The target is the acyl-coenzyme A thioesterase THEM4 from the Terrabacteria group.

Target sequence: MRDASRCFVCGRDNPIGLKLRFAPEGEGVRAEFTPGDLHVGYEGLVHGGILAALIDDALANIWFTKGMEAVTAKIEVRFRKEVRPGQRLIVTAMPTGSKGGMATARAEVARADGVVVAEGTGLLAVKNDQSGG

Starting binder sequence: GRRIKRLVAELRSALKRIGFPEGDFDFEEFVDNVSKDTFEKYRSALDRFVASNPSLSQADVDEVYDAFFALSEAIIEEANQ

Structure prediction before any mutation:
């Protein structure tokens, strides 16, 4: 399994990383993240790319937390609400299907009050190959 | 199912519109055996064709990829129903 210690979203060794810690939850994963002033796009608004990165990494972590590598073939993200620095976010993802090493999954970013601010789906290639794949 | 048949027809039509060679996408293989390998085989074939044909309209190219991803997702989802 490839080293992700410098992943922008969940890597512990990335000096500018977001440092989310995804934990298993049911068949999926969950993490928390409170954006700061360095995560803004327009003044006072968290950049949509930050939310998209949270979604992308959550989708991959469904498999990464199980010791499997997943490579994203496609994600689709919809932004529902603006987010401001200091607003605590709950990031969740769960699988929705798999066949032949291809998988689909969905993810959400919600504020602590339960309001969904962004959501996404993904198509991923999942690899559990010991032979040098 | 009927969703898969509809999406096959949509992808076939989109491929024809851009002039993709009719025999270069084996729909039976793809629908019956979706996998990392078959997905990458056909994704790569589409990528090469589009790169070799820079005069294609972006709308027609987008329709092909949208249909390809939609079919891939539908096959996976039906397998888990």
């Amino acid at each position: 399994m490839r080293d992700a210690s410098r992943c922008f979203v969940c890597g512990r060794d990335n000096p500018i990383g977001l440092k989310l810690r995804f934990a298993p939850e049911g068949e999926g994963v969950r993490a928390e993240f409170t954006p700061g002033d360095l995560h803004v796009g327009y003044e006072g608004l968290v950049h949509g790319g930050i939310l998209a990165a949270l979604i992308d990494d959550a989708l991959a972590n469904i498999w990464f937390t199980k010791g499997m590598e997943a490579v994203t073939a496609k994600i689709e993200v919809r932004f529902r609400k603006e987010v401001r620095p200091g607003q605590r976010l709950i990031v969740t993802a769960m699988p929705t299907g798999s066949k032949g090493g291809m998988a689909t999954a969905r993810a959400e970013v919600a504020r602590a009050d339960g309001v969904v601010v962004a959501e996404g789906t993904g198509l991923l290639a999942v690899k559990n190959d010991q032979s040098g794949g | 199912g009927r969703r898969i048949k509809r999406l096959v027809a949509e992808l076939r039509s989109a491929l024809k519109r851009i002039g993709f060679p009719e025999g270069d996408f084996d729909f039976e293989e793809f629908v019956d055996n979706v996998s990392k390998d078959t997905f990458e085989k056909y994704r790569s074939a589409l990528d090469r064709f589009v790169a070799s044909n820079p005069s294609l309209s972006q709308a027609d190219v987008d329709e092909v990829y949208d249909a390809f991803f939609a079919l891939s997702e539908a096959i996976i989802e039906e397998a888990n129903q």

Every structure and effect reported here was computed rather than measured.

In the F69R variant, predicted recognition of the target was poorer. F69, on the binder's fourth helix, had rested against target K74, and the arginine candidate could not be placed reliably. A positive charge beside that lysine may have been unwelcome, so phenylalanine stayed.

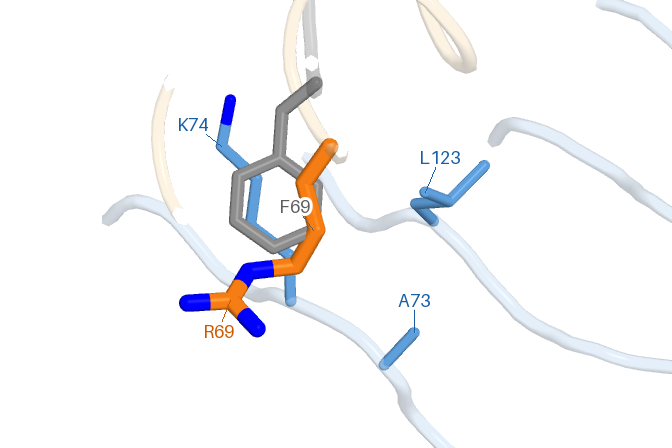
F69R near target A73, K74 and L123, with the old side chain gray, the new one orange and target residues blue. In every panel, a dashed line is a polar contact in that particular model; the discussion ignores those that don't recur across predictions.

Relative to the starting design, R43T was predicted to bind about the same. R43, on the binder's third helix, had only grazed target A73, and threonine made no consistent contact. The position appeared peripheral, and the substitution was not kept.

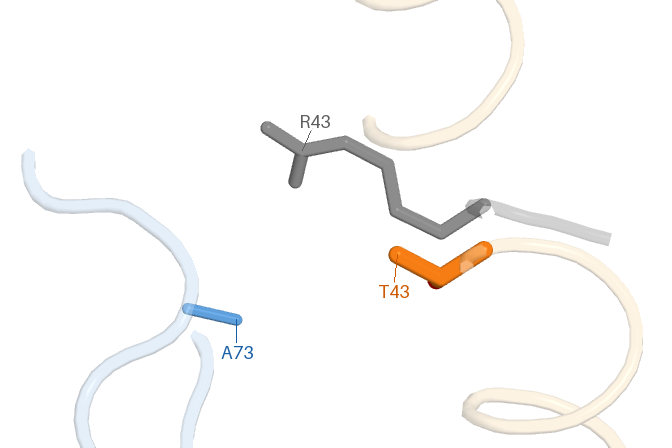
R43T near target A73.

F39M seemed to leave modelled affinity about intact. On the third helix, F39 had covered target A73, M102 and L123, whereas methionine reached only M102. Binder N80 also lost its hydrogen bond to the backbone of target S98. New contacts may have compensated, from binder K36 to target G101 and M102 and from binder I75 to target K99. F39 was retained.

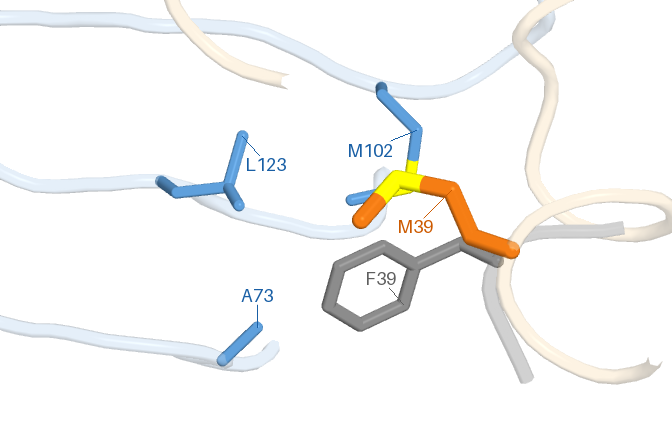
F39M with target A73, M102 and L123.

In the I76K variant, computed recognition was weaker. I76, on the fourth helix, had lain across target strand residues G97, S98, M102 and T104. With lysine there was no dependable binding pose, perhaps because a charge was hard to accommodate in so closely packed a spot.

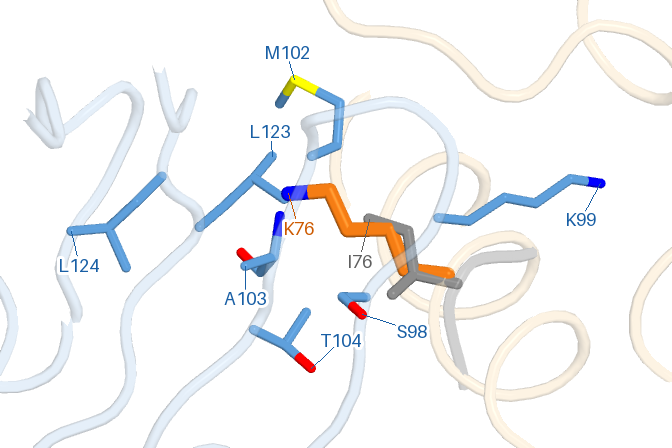
I76K laid onto the earlier design's pose, with target residues including S98, M102 and T104.

Compared with the starting design, I76F was also expected to bind worse, and its position on the target was again uncertain. Phenylalanine is hydrophobic like isoleucine, but larger and flat, which suggested that shape mattered here too. Isoleucine remained.

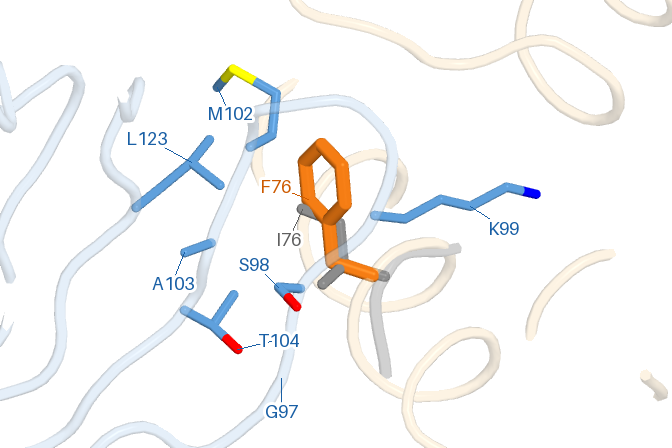
I76F with target residues including G97, S98, M102 and T104.

K36N appeared to leave predicted affinity much as it was. K36, on the third helix, had made a backbone-to-backbone hydrogen bond with target G100 and leaned on target A125. Asparagine preserved that bond and traded the A125 contact for packing against G101 and a hydrogen bond to the V126 backbone. The exchange looked roughly even and was not adopted.

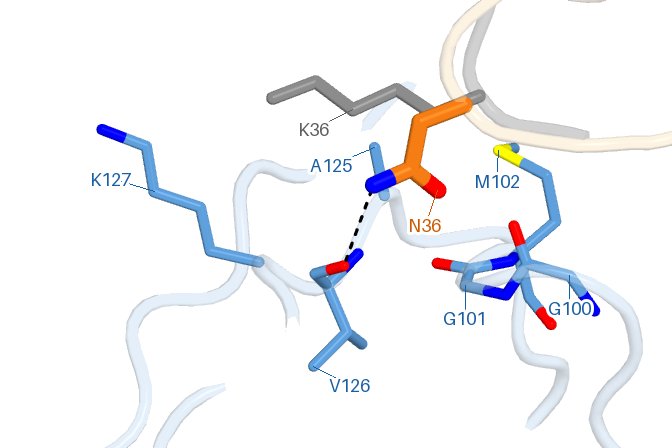
K36N with target G100, G101, M102, A125, V126 and K127.

In the K36V variant, predicted recognition was far better. Valine kept the G100 backbone bond and the A125 contact while also settling against target G101 and M102. Nearby, binder E40 gained a salt bridge with target K127. A compact hydrophobic side chain probably suited this nonpolar patch, and removing the lysine's charge may have eased the approach to K127. This candidate became the best design so far.

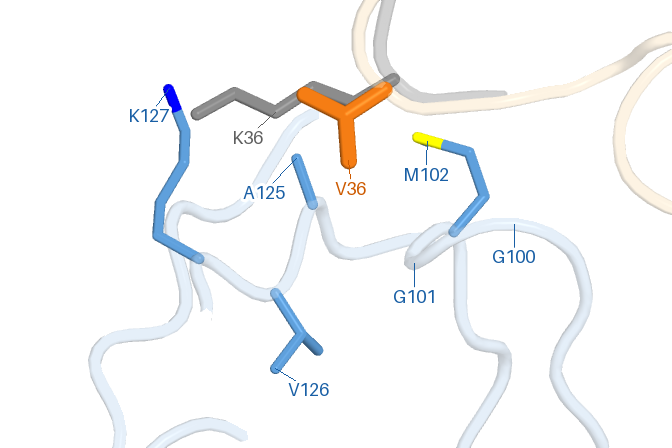
K36V with target G100, G101, M102, A125, V126 and K127.

Relative to that design, V36S was predicted to bind worse. Serine held the backbone bond to target G100 but gave up the packing against G101, M102 and A125. Farther away, binder I76 picked up target A103 and binder E73 lost target T104. Valine's methyl groups apparently supplied something that the backbone bond alone could not.

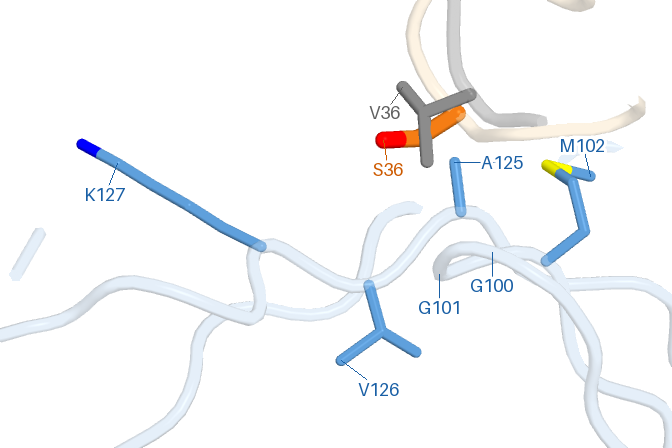
V36S with target G100, G101, M102, A125, V126 and K127.

E73D seemed to diminish computed affinity. Binder E73, on the fourth helix, had formed a salt bridge with target K74 and packed against target T104 and L123. Aspartate, one carbon shorter, kept only the salt bridge. Although binder F69 gained target L123 and binder I76 gained target A103, glutamate's extra reach appeared useful, and it stayed.

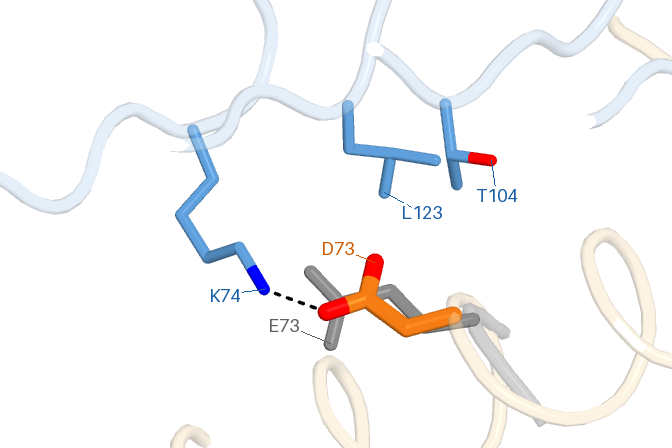
E73D with target K74, T104 and L123.

In the S35Y variant, modelled recognition was much poorer, and the substitution was dropped. S35 sat in the binder loop leading into the third helix and touched target G100, as did tyrosine. The contacts therefore did not explain the decline, though a bulky ring may fit badly where two loops meet.

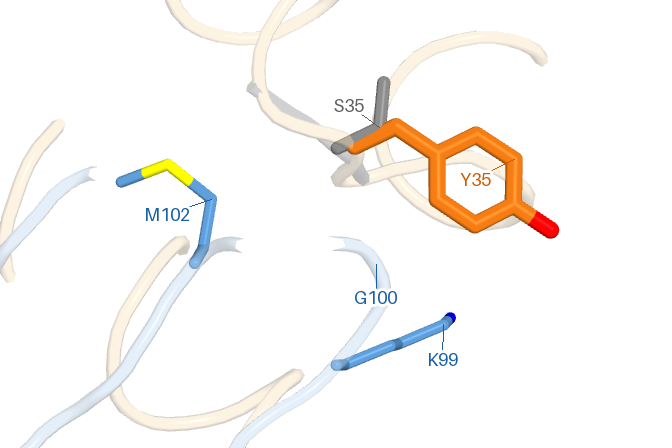
S35Y with target K99, G100 and M102.

Against the best design so far, V36E was expected to bind worse. Glutamate retained the backbone bond to target G100 and the G101 contact, and it reached K127 to form a salt bridge, but it lost M102 and A125. The new charge pair apparently did not repay the lost hydrophobic packing.

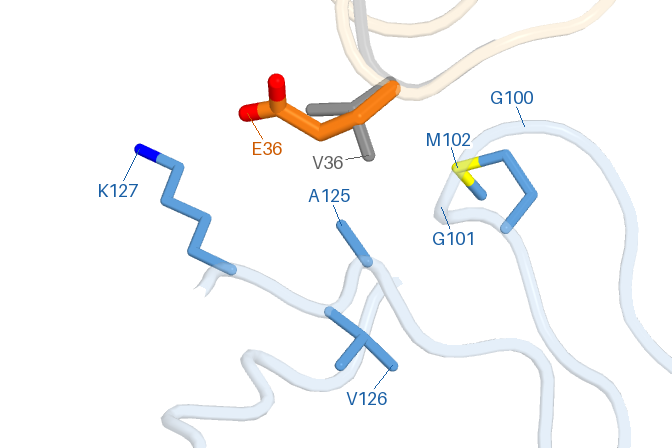
V36E with target G100, G101, M102, A125, V126 and K127.

V36L appeared to cut predicted affinity sharply. Where valine had fitted against target G101, M102 and A125, leucine yielded no trustworthy pose. Hydrophobicity alone was evidently not enough. Leucine branches one carbon farther from the backbone, which may have put its bulk in an awkward place, and valine stayed.

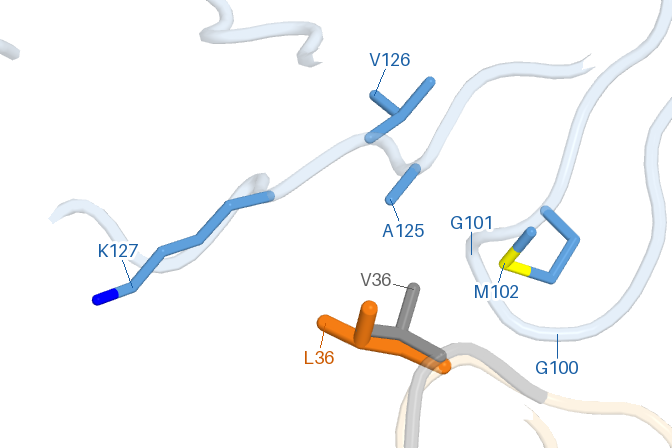
V36L with target G100, G101, M102, A125, V126 and K127.

In the S72V variant, computed recognition was better. S72, on the fourth helix, had scarcely reached target L123, whereas valine packed against it. Binder I75 gained target K99 and binder I76 gained target A103, while binder E73 lost target T104. Giving the leucine a nonpolar partner in place of a hydroxyl was the likely benefit. K36V/S72V became the best design so far.

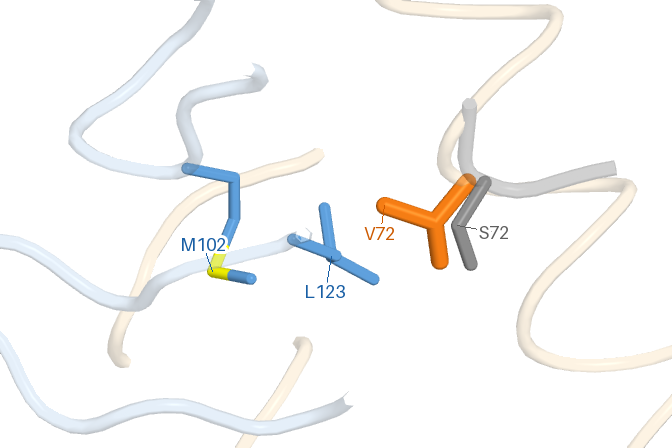
S72V with target M102 and L123.

Relative to this double variant, V36G was predicted to bind far worse. In this background, valine had made the backbone bond to target G100 and touched G101, A125 and K127. Glycine only brushed the site, without that bond, and binder S35 lost its contact with G100. Removing the side chain probably both emptied the patch and loosened the start of the helix, so valine was kept.

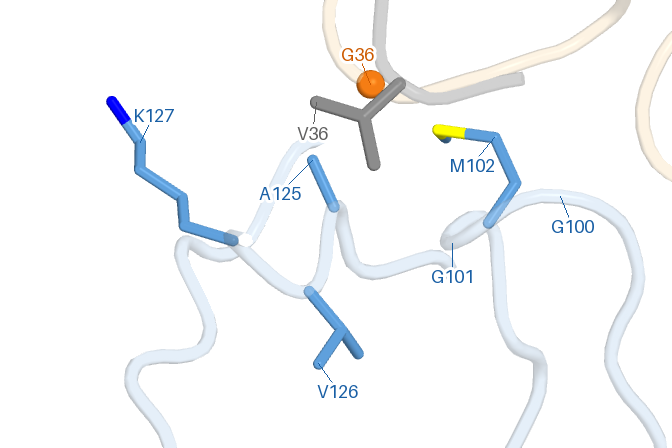
V36G with target G100, G101, M102, A125, V126 and K127.

V34L seemed to enhance modelled affinity. In the best design so far, V34, in the loop before the third helix, had packed against target M102. Leucine touched both M102 and K99, and the backbone of binder V31, on the second helix, gained a hydrogen bond to target K99. The longer side chain plausibly bridged the methionine and the lysine's hydrocarbon stem. V34L was carried forward with K36V/S72V.

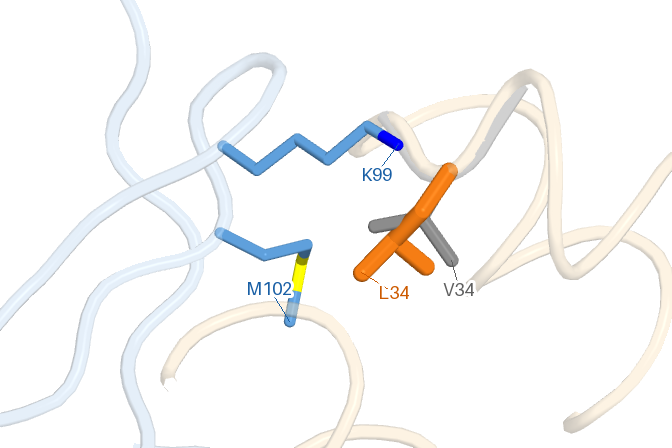
V34L with target K99 and M102.

In the I76Q variant, predicted recognition was far poorer, and the substitution was not kept. Isoleucine had spanned target G97, S98, M102, A103 and T104. Glutamine retained only G97 and T104, adding a hydrogen bond to the latter, and binder F39 lost target L123. One polar bond apparently could not replace a broad, close nonpolar fit.

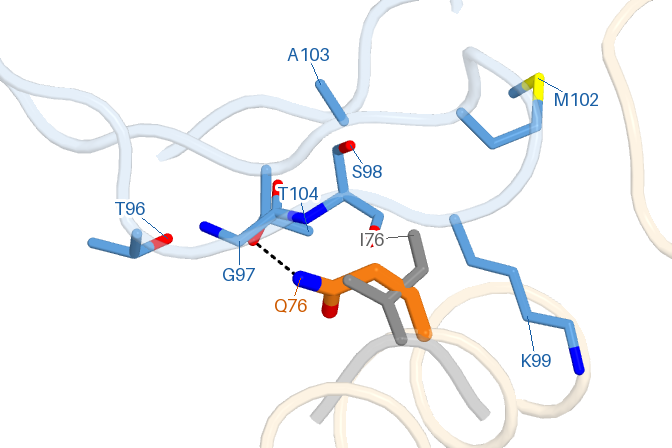
I76Q with target residues including G97, S98, M102, A103 and T104.

The best design overall was V34L/K36V/S72V, which had a confidently modelled interface and was predicted to bind far better than the starting design.

Final binder sequence: GRRIKRLVAELRSALKRIGFPEGDFDFEEFVDNLSVDTFEKYRSALDRFVASNPSLSQADVDEVYDAFFALVEAIIEEANQ

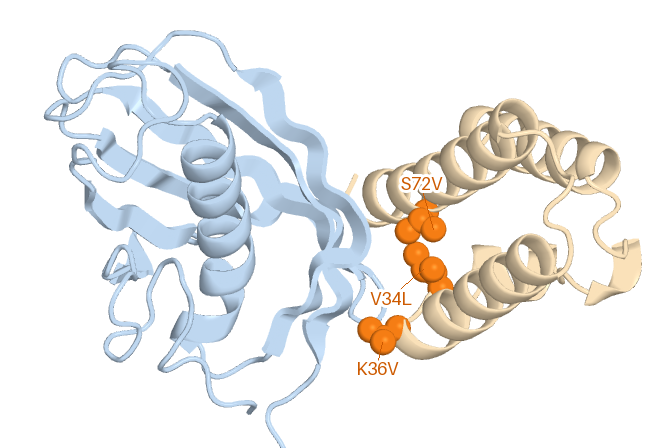
The final complex, with the target pale blue, the binder pale orange and the side chains that differ from the start as orange spheres.

On this target, the predictions favored well-fitted nonpolar side chains over the strands bearing M102, L123 and A125 and the adjoining G100–G101 loop. Binder position 36 did best with valine, its backbone bonded to target G100. Smaller, polar and charged residues did less well there, as did leucine. Binder position 76 favored isoleucine over lysine, phenylalanine and glutamine. Valine at 72 against target L123 and leucine at 34 against target K99 and M102 extended the packing.

Around these positions, the predictions favored phenylalanine at binder position 69 and glutamate at 73, both beside target K74, and serine rather than tyrosine at 35. Position 39 accepted phenylalanine or methionine, and 43 mattered little. Binder E40 paired with target K127 and binder N80 bonded to the target S98 backbone, though neither was tested directly. The changes to avoid, by these predictions, were placing arginine beside target K74, shortening the glutamate that paired with it, adding ill-fitting bulk at binder positions 35, 36 or 76, and giving up close packing at 36 or 76 for a single hydrogen bond or salt bridge.